Antibody Fv designs against a HEAT repeat domain-containing protein

The target is a HEAT repeat domain-containing protein from Gammaproteobacteria.

Target sequence: MPCGAVRALGDTDLGSAVDPVYTAYRDNDNELVRRSVVRVLRRLEEFPGAQDAMLEILEDRLNQADTQ

Starting Fv, with VH and VL each numbered sequentially: VH: QVQLQQSGPGLVKPSGTLSLTCAVSGASSSSLLFLSWVRQSPGRGLEWIGGIAYSGSTLYSPSLKSRVTMSVDQPKNQFSLHLTSVTAADTAVYYCARERFGLDYWGQGTLVTVSS VL: DIQLTQSPSSLSVSVGDRVTITCRASQAVGFFLAWYQQKPGKAPKLLLYAADSLESGVPSRFSGSGSGTDFTLTISSLQPEDFATYYCQHSYTGYFFGGGTKVEIK

Backbone model:
């Protein structure tokens, strides 16, 4: 999913945009896409699904730091 | 609006325990909060102490982890910091701050002085 | 530990100047880098997250760039309220702050 599609989903301000946006993060190592996802999840933070996604991204990085 | 209100004593004796509380209000879902503690002193600058998720999961700074514990009172949205065996080097302004891919909301800060 | 080195440590500048502050990581941190502004007696204020994403309510004269090890904060035209200390911070392998850059009036 390109950055423009991620941004367009975020612009809907709908909770239903969370799952496709988070899937783009998990399925893509492209930094531009991942930065767009982070911005959209912050915009949609009132929705529980977005809060769950943000916490998962944080915990994944912190767990990687612990295994060093 | 999210607000972080800090409380706790500002004076601690050497070898004692520093204890601070951060109460979070205005958050729509507190179950997903990750809250960091950061301190600032003239000699050490800004230093991350650690953080705790609403679930109780913790991550501590490697340099402090042997002396730090954090806890959460989920019903009250209250997060606590305990730092044991304090010395003068632990004198600093202590902040709590909410993580959202950056520390977007900060408490008012608490100056804690370690003095005999 | 991934160290962050900010440069310069201080700047003496005039209103209207373009200001560039750099932050260099000792190892790659991806895009997980934030910038903060701090004025005396106050908590830091988040300006940018994810290297280049502007926090809500922050003026558009602030911008960020970089990925990996080299990051910049730019103020396109310095305003009187922008005299402050600026910090970078990564959240890749823990949370570490740069040493700060003090921006003061010339």
């Amino acid at each position: 999913m390109p950055c423009g599609a991620v941004r367009a989903l975020g612009d809907t301000d709908l909770g239903s945009a969370v799952d496709p946006v988070y899937t783009a993060y998990r399925d893509n190592d492209n930094e531009l896409v991942r930065r767009s996802v982070v911005r959209v999840l912050r915009r949609l933070e009132e929705f529980p699904g977005a809060q769950d996604a943000m916490l998962e991204i944080l915990e994944d990085r912190l767990n990687q730091a612990d295994t060093q | 609006q999210v607000q972080l209100q800090q409380s706790g004593p500002g004076l601690v004796k050497p070898s004692g325990t520093l204890s601070l509380t951060c109460a979070v209000s205005g958050a729509s879902s507190s179950s997903l909060l990750f809250l960091s503690w950061v301190r600032q002193s003239p000699g050490r600058g800004l230093e991350w102490i650690g953080g705790i998720a609403y679930s109780g999961s913790t991550l501590y700074s490697p340099s402090l982890k042997s002396r730090v514990t954090m806890s959460v009172d989920q019903p009250k949205n209250q997060f606590s910091l305990h730092l044991t065996s304090v010395t003068a080097a632990d004198t600093a302004v202590y902040y709590c701050a909410r993580e959202r891919f950056g520390l977007d909301y900060w408490g008012q800060g608490t100056l804690v002085t370690v003095s005999s | 530990d991934i160290q962050l080195t900010q440069s310069p440590s201080s700047l003496s500048v005039s209103v209207g100047d373009r200001v560039t502050i750099t932050c260099r990581a000792s190892q790659a941190v991806g895009f997980f880098l934030a910038w903060y502004q701090q004025k005396p007696g106050k908590a830091p204020k988040l300006l940018l997250y994810a290297a280049d994403s502007l926090e809500s309510g922050v003026p558009s004269r602030f911008s960020g760039s970089g990925s990996g090890t080299d990051f910049t904060l730019t103020i396109s035209s310095l305003q009187p309220e922008d005299f402050a200390t600026y910090y970078c911070q990564h959240s890749y392998t823990g949370y570490f702050f740069g040493g700060g850059t003090k921006v003061e009036i010339k």

All structures here are computed, and each effect on binding comes from a model's assessment of the interface, with nothing measured.

The first design, VH Phe101His with VL Tyr92Met, is predicted to weaken binding sharply relative to the starting Fv, the initial baseline. VH Phe101 in CDR-H3 lies against target Val38, Arg42, Met54 and Ile57, while VL Tyr92 only grazes target Arg61. The variant cannot be placed reliably, but polar histidine plausibly suits that largely hydrophobic patch poorly.

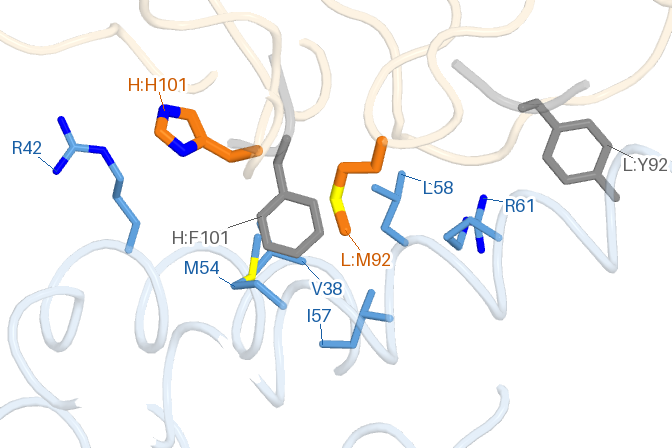
VH Phe101His and VL Tyr92Met near target Val38, Met54, Ile57 and Arg61, with old side chains gray, new ones orange and target residues blue. Dashes in these pictures mark polar contacts in a single prediction; the discussion ignores those that don't recur across predictions.

VL Ala50Trp/Tyr92Val/Thr93His is predicted to diminish binding. The tryptophan in CDR-L2 reaches target Val38, Arg39 and Arg42, but VH Phe101 leaves Val38 and VH Arg100 leaves Arg42, suggesting that the large ring displaces CDR-H3. Contacts at the two CDR-L3 positions are unchanged.

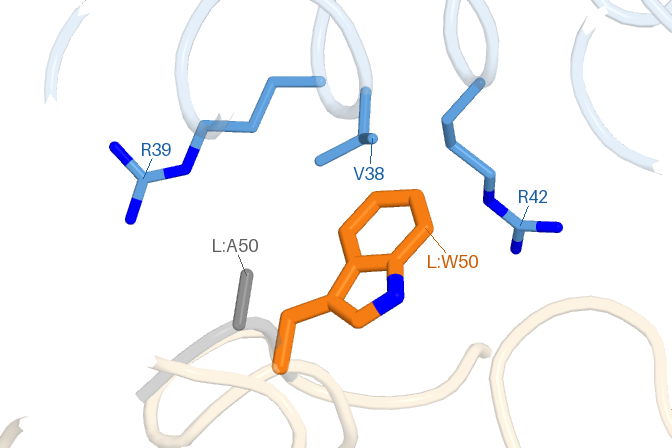
VL Ala50Trp beside target Val38, Arg39 and Arg42.

With VH Leu32Arg/Asp104Trp and VL Ala51Tyr, predicted binding stays about level. The CDR-H1 arginine forms a salt bridge with target Asp52, and the tyrosine rests on target Arg35. The tryptophan gives up the aspartate's salt bridge to target Arg42, so gains and losses may cancel.

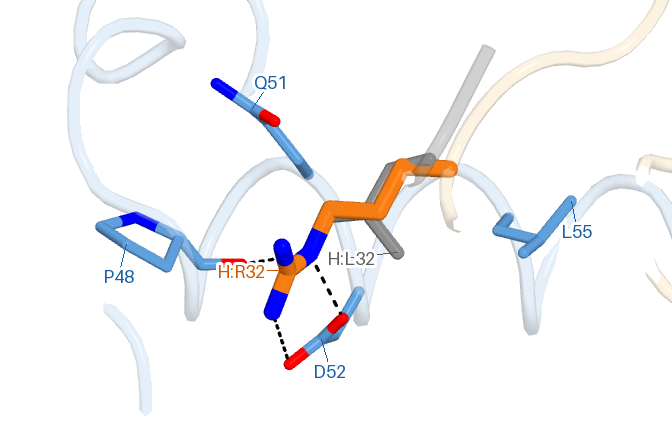
VH Leu32Arg among target Pro48, Gln51 and Asp52.

VL Gly30Ser/Tyr49Phe is predicted to strengthen binding and becomes the baseline. Serine gives CDR-L1 a hydroxyl that hydrogen bonds to target Glu31, a possible source of the gain. The framework phenylalanine keeps the tyrosine's contact with target Arg42 but not Arg39, and VH Asp104 loses its salt bridge to Arg42.

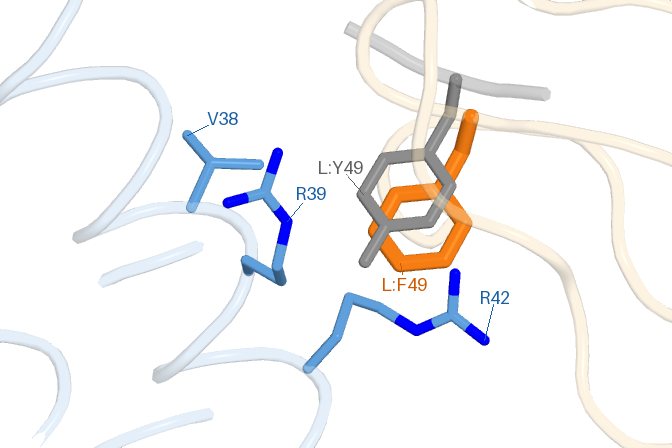
VL Tyr49Phe beside target Val38, Arg39 and Arg42.

Two CDR-H3 substitutions, VH Arg100Lys/Phe101Leu, are predicted to weaken binding. Lysine keeps the salt bridge to target Glu45, and leucine still covers target Val38, Met54 and Ile57. Neither packs against target Arg42 as its predecessor does, and that shared loss may be the cost.

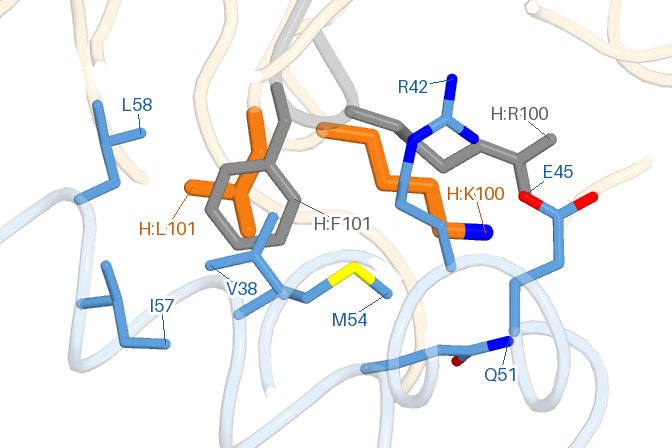
VH Arg100Lys/Phe101Leu with target Val38, Arg42, Glu45, Met54 and Ile57.

Combining VH Leu33Gln with VL Ser30Arg/Thr93Trp/Gly94Val is also predicted to diminish binding. VL Arg30 trades the hydrogen bond to target Glu31 for a position near target Arg34, where like charges probably repel. The tryptophan merely retains the contact with target Ala65, and the other two make no lasting contact.

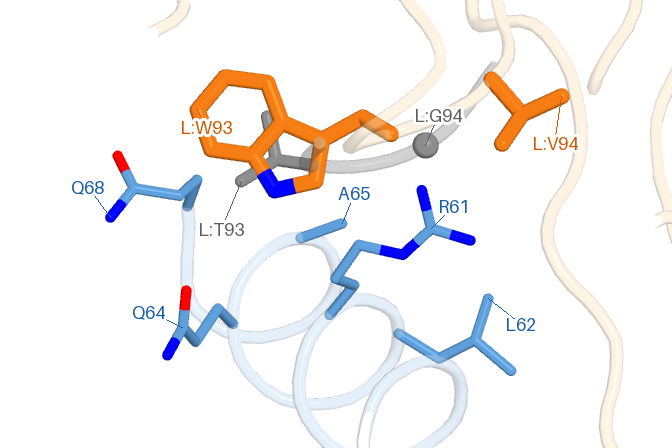
VL Thr93Trp/Gly94Val near target Arg61, Leu62 and Ala65.

VL Phe31Asn/Phe32Asn, in CDR-L1, is predicted to weaken binding. VL Asn31 stays on target Arg34 and Arg35 but loses Glu31 and Val38, while VL Asn32 hydrogen bonds to target Arg61 and loses Ile57. Small amides appear to be poor replacements for rings that cover both hydrophobic residues and arginine stems.

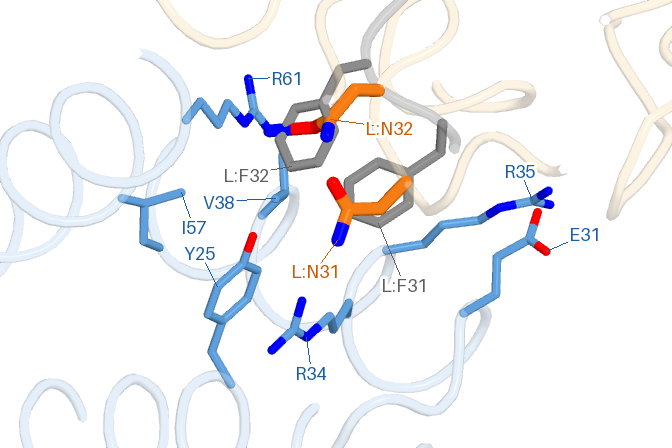
VL Phe31Asn/Phe32Asn facing target Arg34, Arg35, Val38, Ile57 and Arg61.

For VH Leu59Val/Phe101Asn, the prediction is again weaker binding. The CDR-H2 valine preserves the contact with target Leu62. Asparagine is the likelier liability, since it falls short of target Ile57 and sets a polar group against Val38 and Met54.

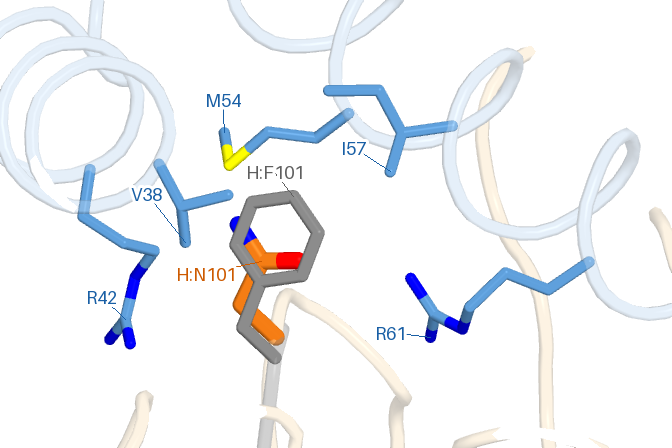
VH Phe101Asn with target Val38, Arg42, Met54 and Ile57.

VH Leu35Phe/Arg100Asn together with VL Phe49Tyr/Asp52Ser is predicted to diminish binding. VL Ser52 in CDR-L2 forfeits salt bridges to target Arg35 and Arg39, a plausible cause. VH Asn100 holds target Glu45 by a hydrogen bond in place of a salt bridge, the tyrosine regains target Arg39, and VH Phe35 makes no stable contact.

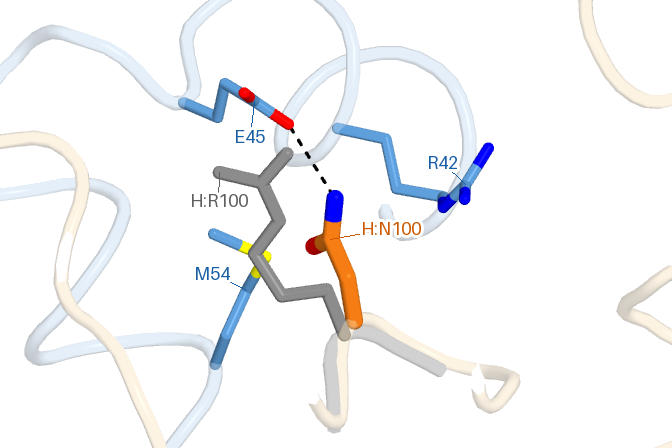
VH Arg100Asn near target Arg42, Glu45 and Met54.

VH Ser31Thr/Leu33Phe/Phe101Gln is predicted to weaken binding greatly. In CDR-H1, the threonine skims target Gln51 and the new phenylalanine meets Gln51 and Met54. Glutamine, like asparagine before it, misses target Ile57, adding to the evidence against polar side chains at VH 101.

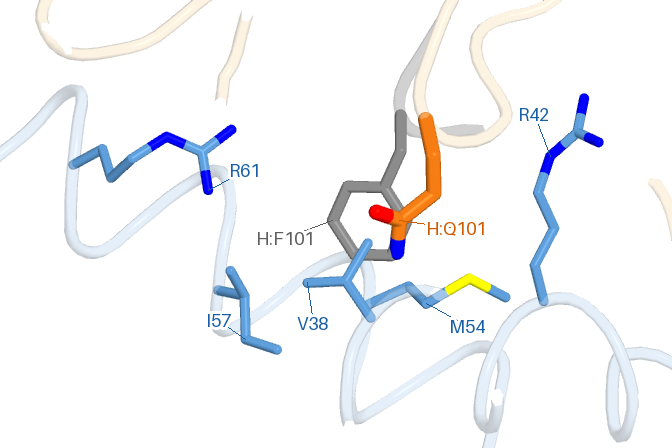
VH Phe101Gln with target Val38, Arg42, Met54 and Ile57.

VH Arg100Tyr with VL Phe31Asp/Phe32Glu/Phe49Glu is predicted to diminish binding severely. No dependable pose emerges, so the new contacts are unknown. Although this target face is rich in arginine, three acids probably cannot replace the rings that cover target Val38, Ile57 and the arginine stems.

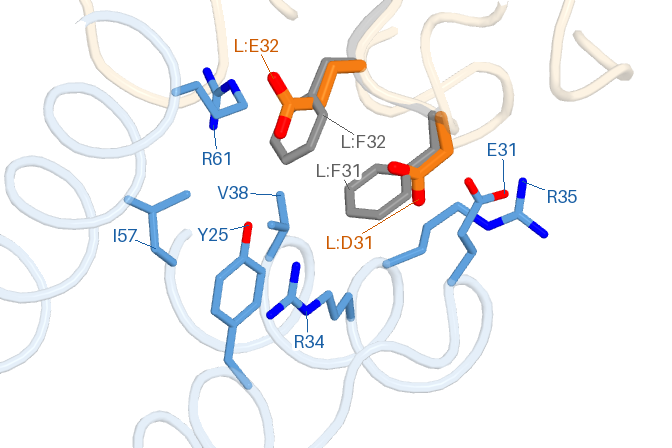
VL Phe31Asp/Phe32Glu overlaid on the baseline pose, near target Arg34, Arg35, Val38, Ile57 and Arg61.

VH Phe101Val plus VL Phe31Tyr/Phe32Met is predicted to weaken binding substantially. Valine no longer reaches target Met54 or Ile57, and methionine also loses Ile57. The tyrosine gains a hydrogen bond to target Tyr25 but leaves Val38. Hydrophobic character alone seems insufficient without the reach to cover this patch.

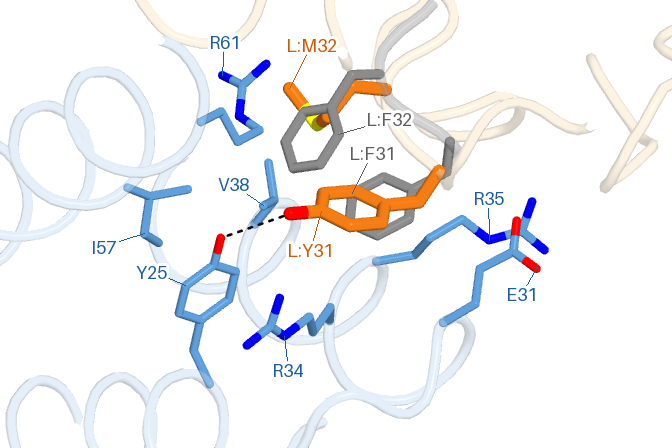
VL Phe31Tyr/Phe32Met with target Tyr25, Val38, Ile57 and Arg61.

VH Phe34Tyr/Leu59Glu with VL Phe32Thr leaves predicted binding essentially unchanged. The CDR-H1 tyrosine spans target Leu58 and Leu62 as the glutamate pulls back from Leu62. Threonine loses target Ile57 and most contact with Arg61, but VL Phe31 takes up Ile57, so neighbors may be compensating.

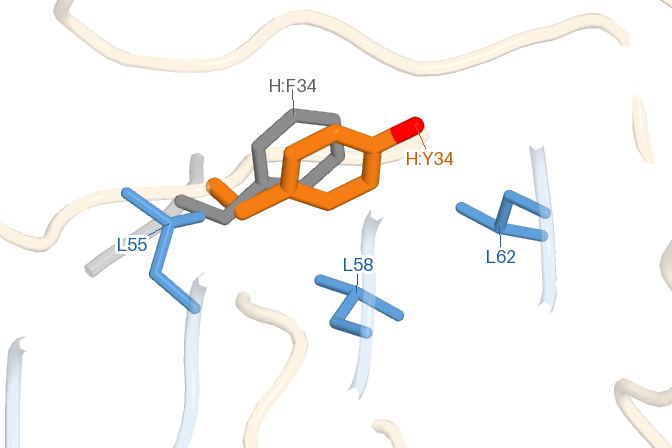
VH Phe34Tyr beside target Leu55, Leu58 and Leu62.

VH Leu59Lys/Glu99Asp/Asp104Ser with VL Thr93Ser is predicted to boost binding, and this design is the new baseline. Lysine keeps the contact with target Leu62 and adds a hydrogen bond to Asn63. In CDR-H3, VH Asp99 settles against target Leu58, and VH Ser104 removes a negative charge near target Glu45. VL Ser93 swaps contact with target Ala65 for a hydrogen bond to Gln68. Any of these could contribute.

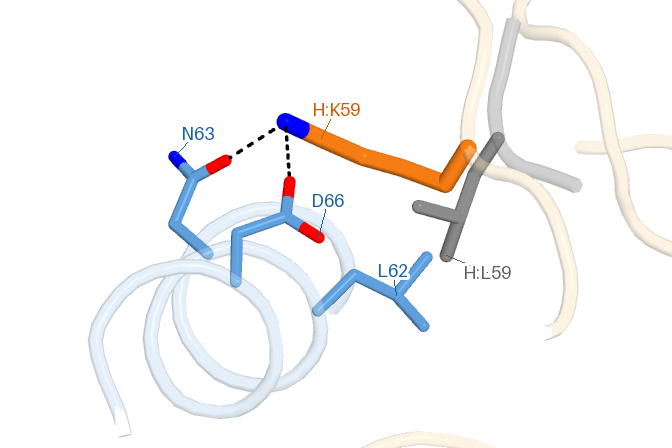
VH Leu59Lys with target Leu62, Asn63 and Asp66.

VH Ser57Arg/Phe101Leu with VL Gly94Ile is predicted to strengthen binding and is carried forward as the baseline. The CDR-H2 arginine forms a salt bridge with target Glu59, which serine hardly reaches, and the CDR-L3 isoleucine adds contact with target Ala65. Leucine gives up target Arg42 but retains Val38, Met54, Ile57 and Leu58. Given its earlier result alongside VH Arg100Lys, leucine may simply be tolerated while its partners supply the gain.

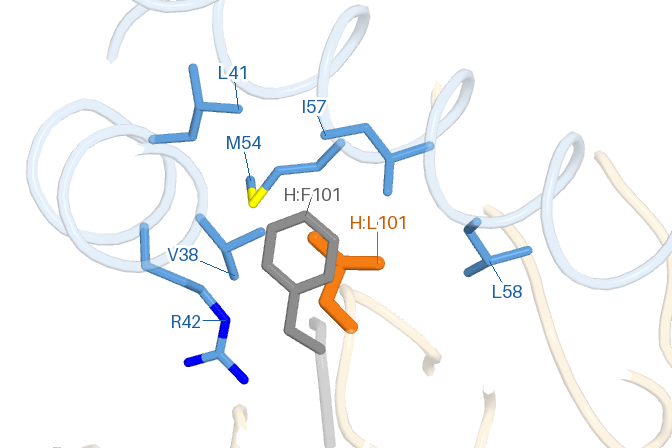
VH Phe101Leu among target Val38, Met54, Ile57 and Leu58.

VH Arg57His/Asp99Phe/Arg100Trp is predicted to diminish binding markedly. Histidine reduces the salt bridge with target Glu59 to a hydrogen bond, and phenylalanine stays on target Leu58. Tryptophan abandons target Glu45 for Val38 and Met54. The pose shifts and CDR-H1 loses target Pro48 and Gln51, perhaps because two added rings crowd CDR-H3.

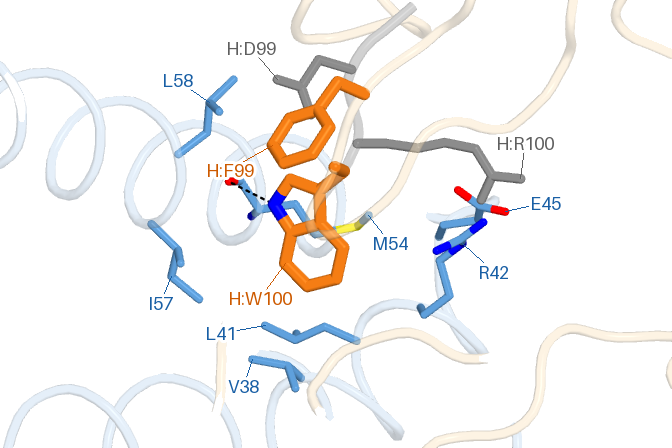
VH Asp99Phe/Arg100Trp with target Val38, Arg42, Glu45, Met54 and Leu58.

VH Lys59Ile with VL Phe31Glu/Ala50Glu/Tyr92Gln is predicted to weaken binding by a wide margin. Isoleucine drops the salt bridge that lysine makes with target Asp66 in this baseline. VL Glu31 loses target Val38, and VL Gln92 loses the tyrosine's packing and backbone hydrogen bond with target Arg61. A new salt bridge from VL Glu50 to Arg61 apparently cannot offset these losses.

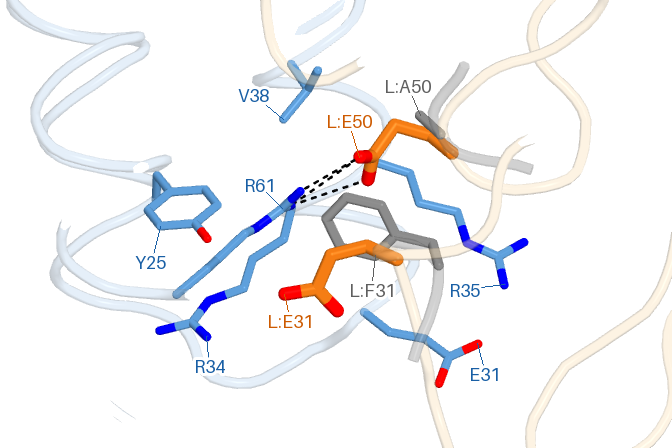
VL Phe31Glu/Ala50Glu near target Arg34, Arg35, Val38 and Arg61.

VH Leu32Gly/Arg100Asn is predicted to have little effect on binding, and the baseline stands. Glycine sheds packing against target Pro48, Gln51 and Asp52, but nearby CDR-H1 serines pick up Pro48 and Asp52. Asparagine hydrogen bonds to target Glu45 and removes a positive charge near target Arg42, which may balance the lost salt bridge.

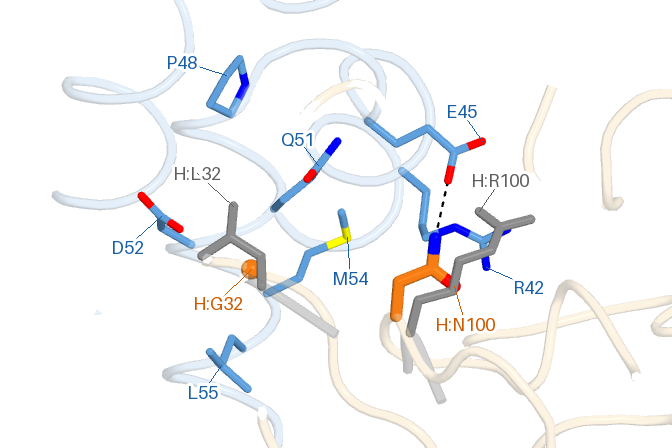
VH Leu32Gly/Arg100Asn with target Arg42, Glu45, Pro48, Gln51 and Asp52.

The best design overall carries VH Ser57Arg/Leu59Lys/Glu99Asp/Phe101Leu/Asp104Ser and VL Gly30Ser/Tyr49Phe/Thr93Ser/Gly94Ile. It is predicted to bind far more strongly than the starting Fv, with a confidently modelled interface.

Its sequence is: VH: QVQLQQSGPGLVKPSGTLSLTCAVSGASSSSLLFLSWVRQSPGRGLEWIGGIAYSGRTKYSPSLKSRVTMSVDQPKNQFSLHLTSVTAADTAVYYCARDRLGLSYWGQGTLVTVSS VL: DIQLTQSPSSLSVSVGDRVTITCRASQAVSFFLAWYQQKPGKAPKLLLFAADSLESGVPSRFSGSGSGTDFTLTISSLQPEDFATYYCQHSYSIYFFGGGTKVEIK

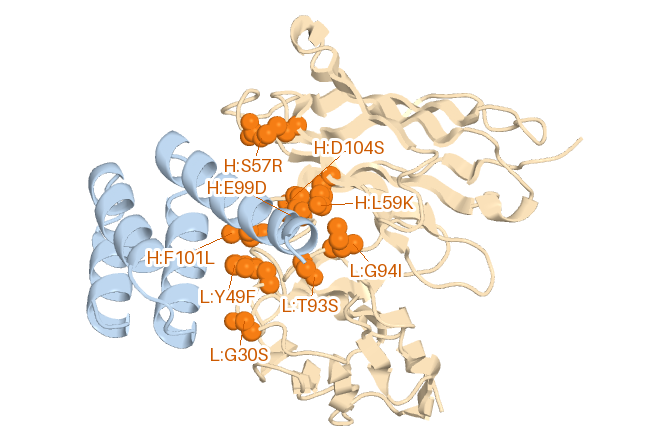
The whole final complex, with the target pale blue, the Fv pale orange and side chains that differ from the start shown as orange spheres.

The predictions favor hydrophobic cover at the center of this helical surface, though every substitution was assessed in combination. VH 101 suits phenylalanine or leucine, which reach target Val38, Met54 and Ile57. VL 31 favors phenylalanine over target Arg34, Arg35 and Val38, and VH 34 keeps an aromatic ring near target Leu58 and Leu62. Rings at VL 32 and VL 92 cover target Arg61 and one at VL 49 covers Arg42, although VL 32 accepts threonine in one setting.

Around that center, the favored designs pair opposite charges: VH Arg57 with target Glu59, VH Lys59 with Asp66, VL Asp52 with Arg35, and VL Glu55 with Arg42. VH 100 meets target Glu45 with arginine, or in one comparable design with asparagine, while small serines suit VL 30 and VH 104. The predictions argue against polar or short residues at VH 101, acids in place of the VL rings, arginine at VL 30, and bulky rings at VL 50 or VH 100.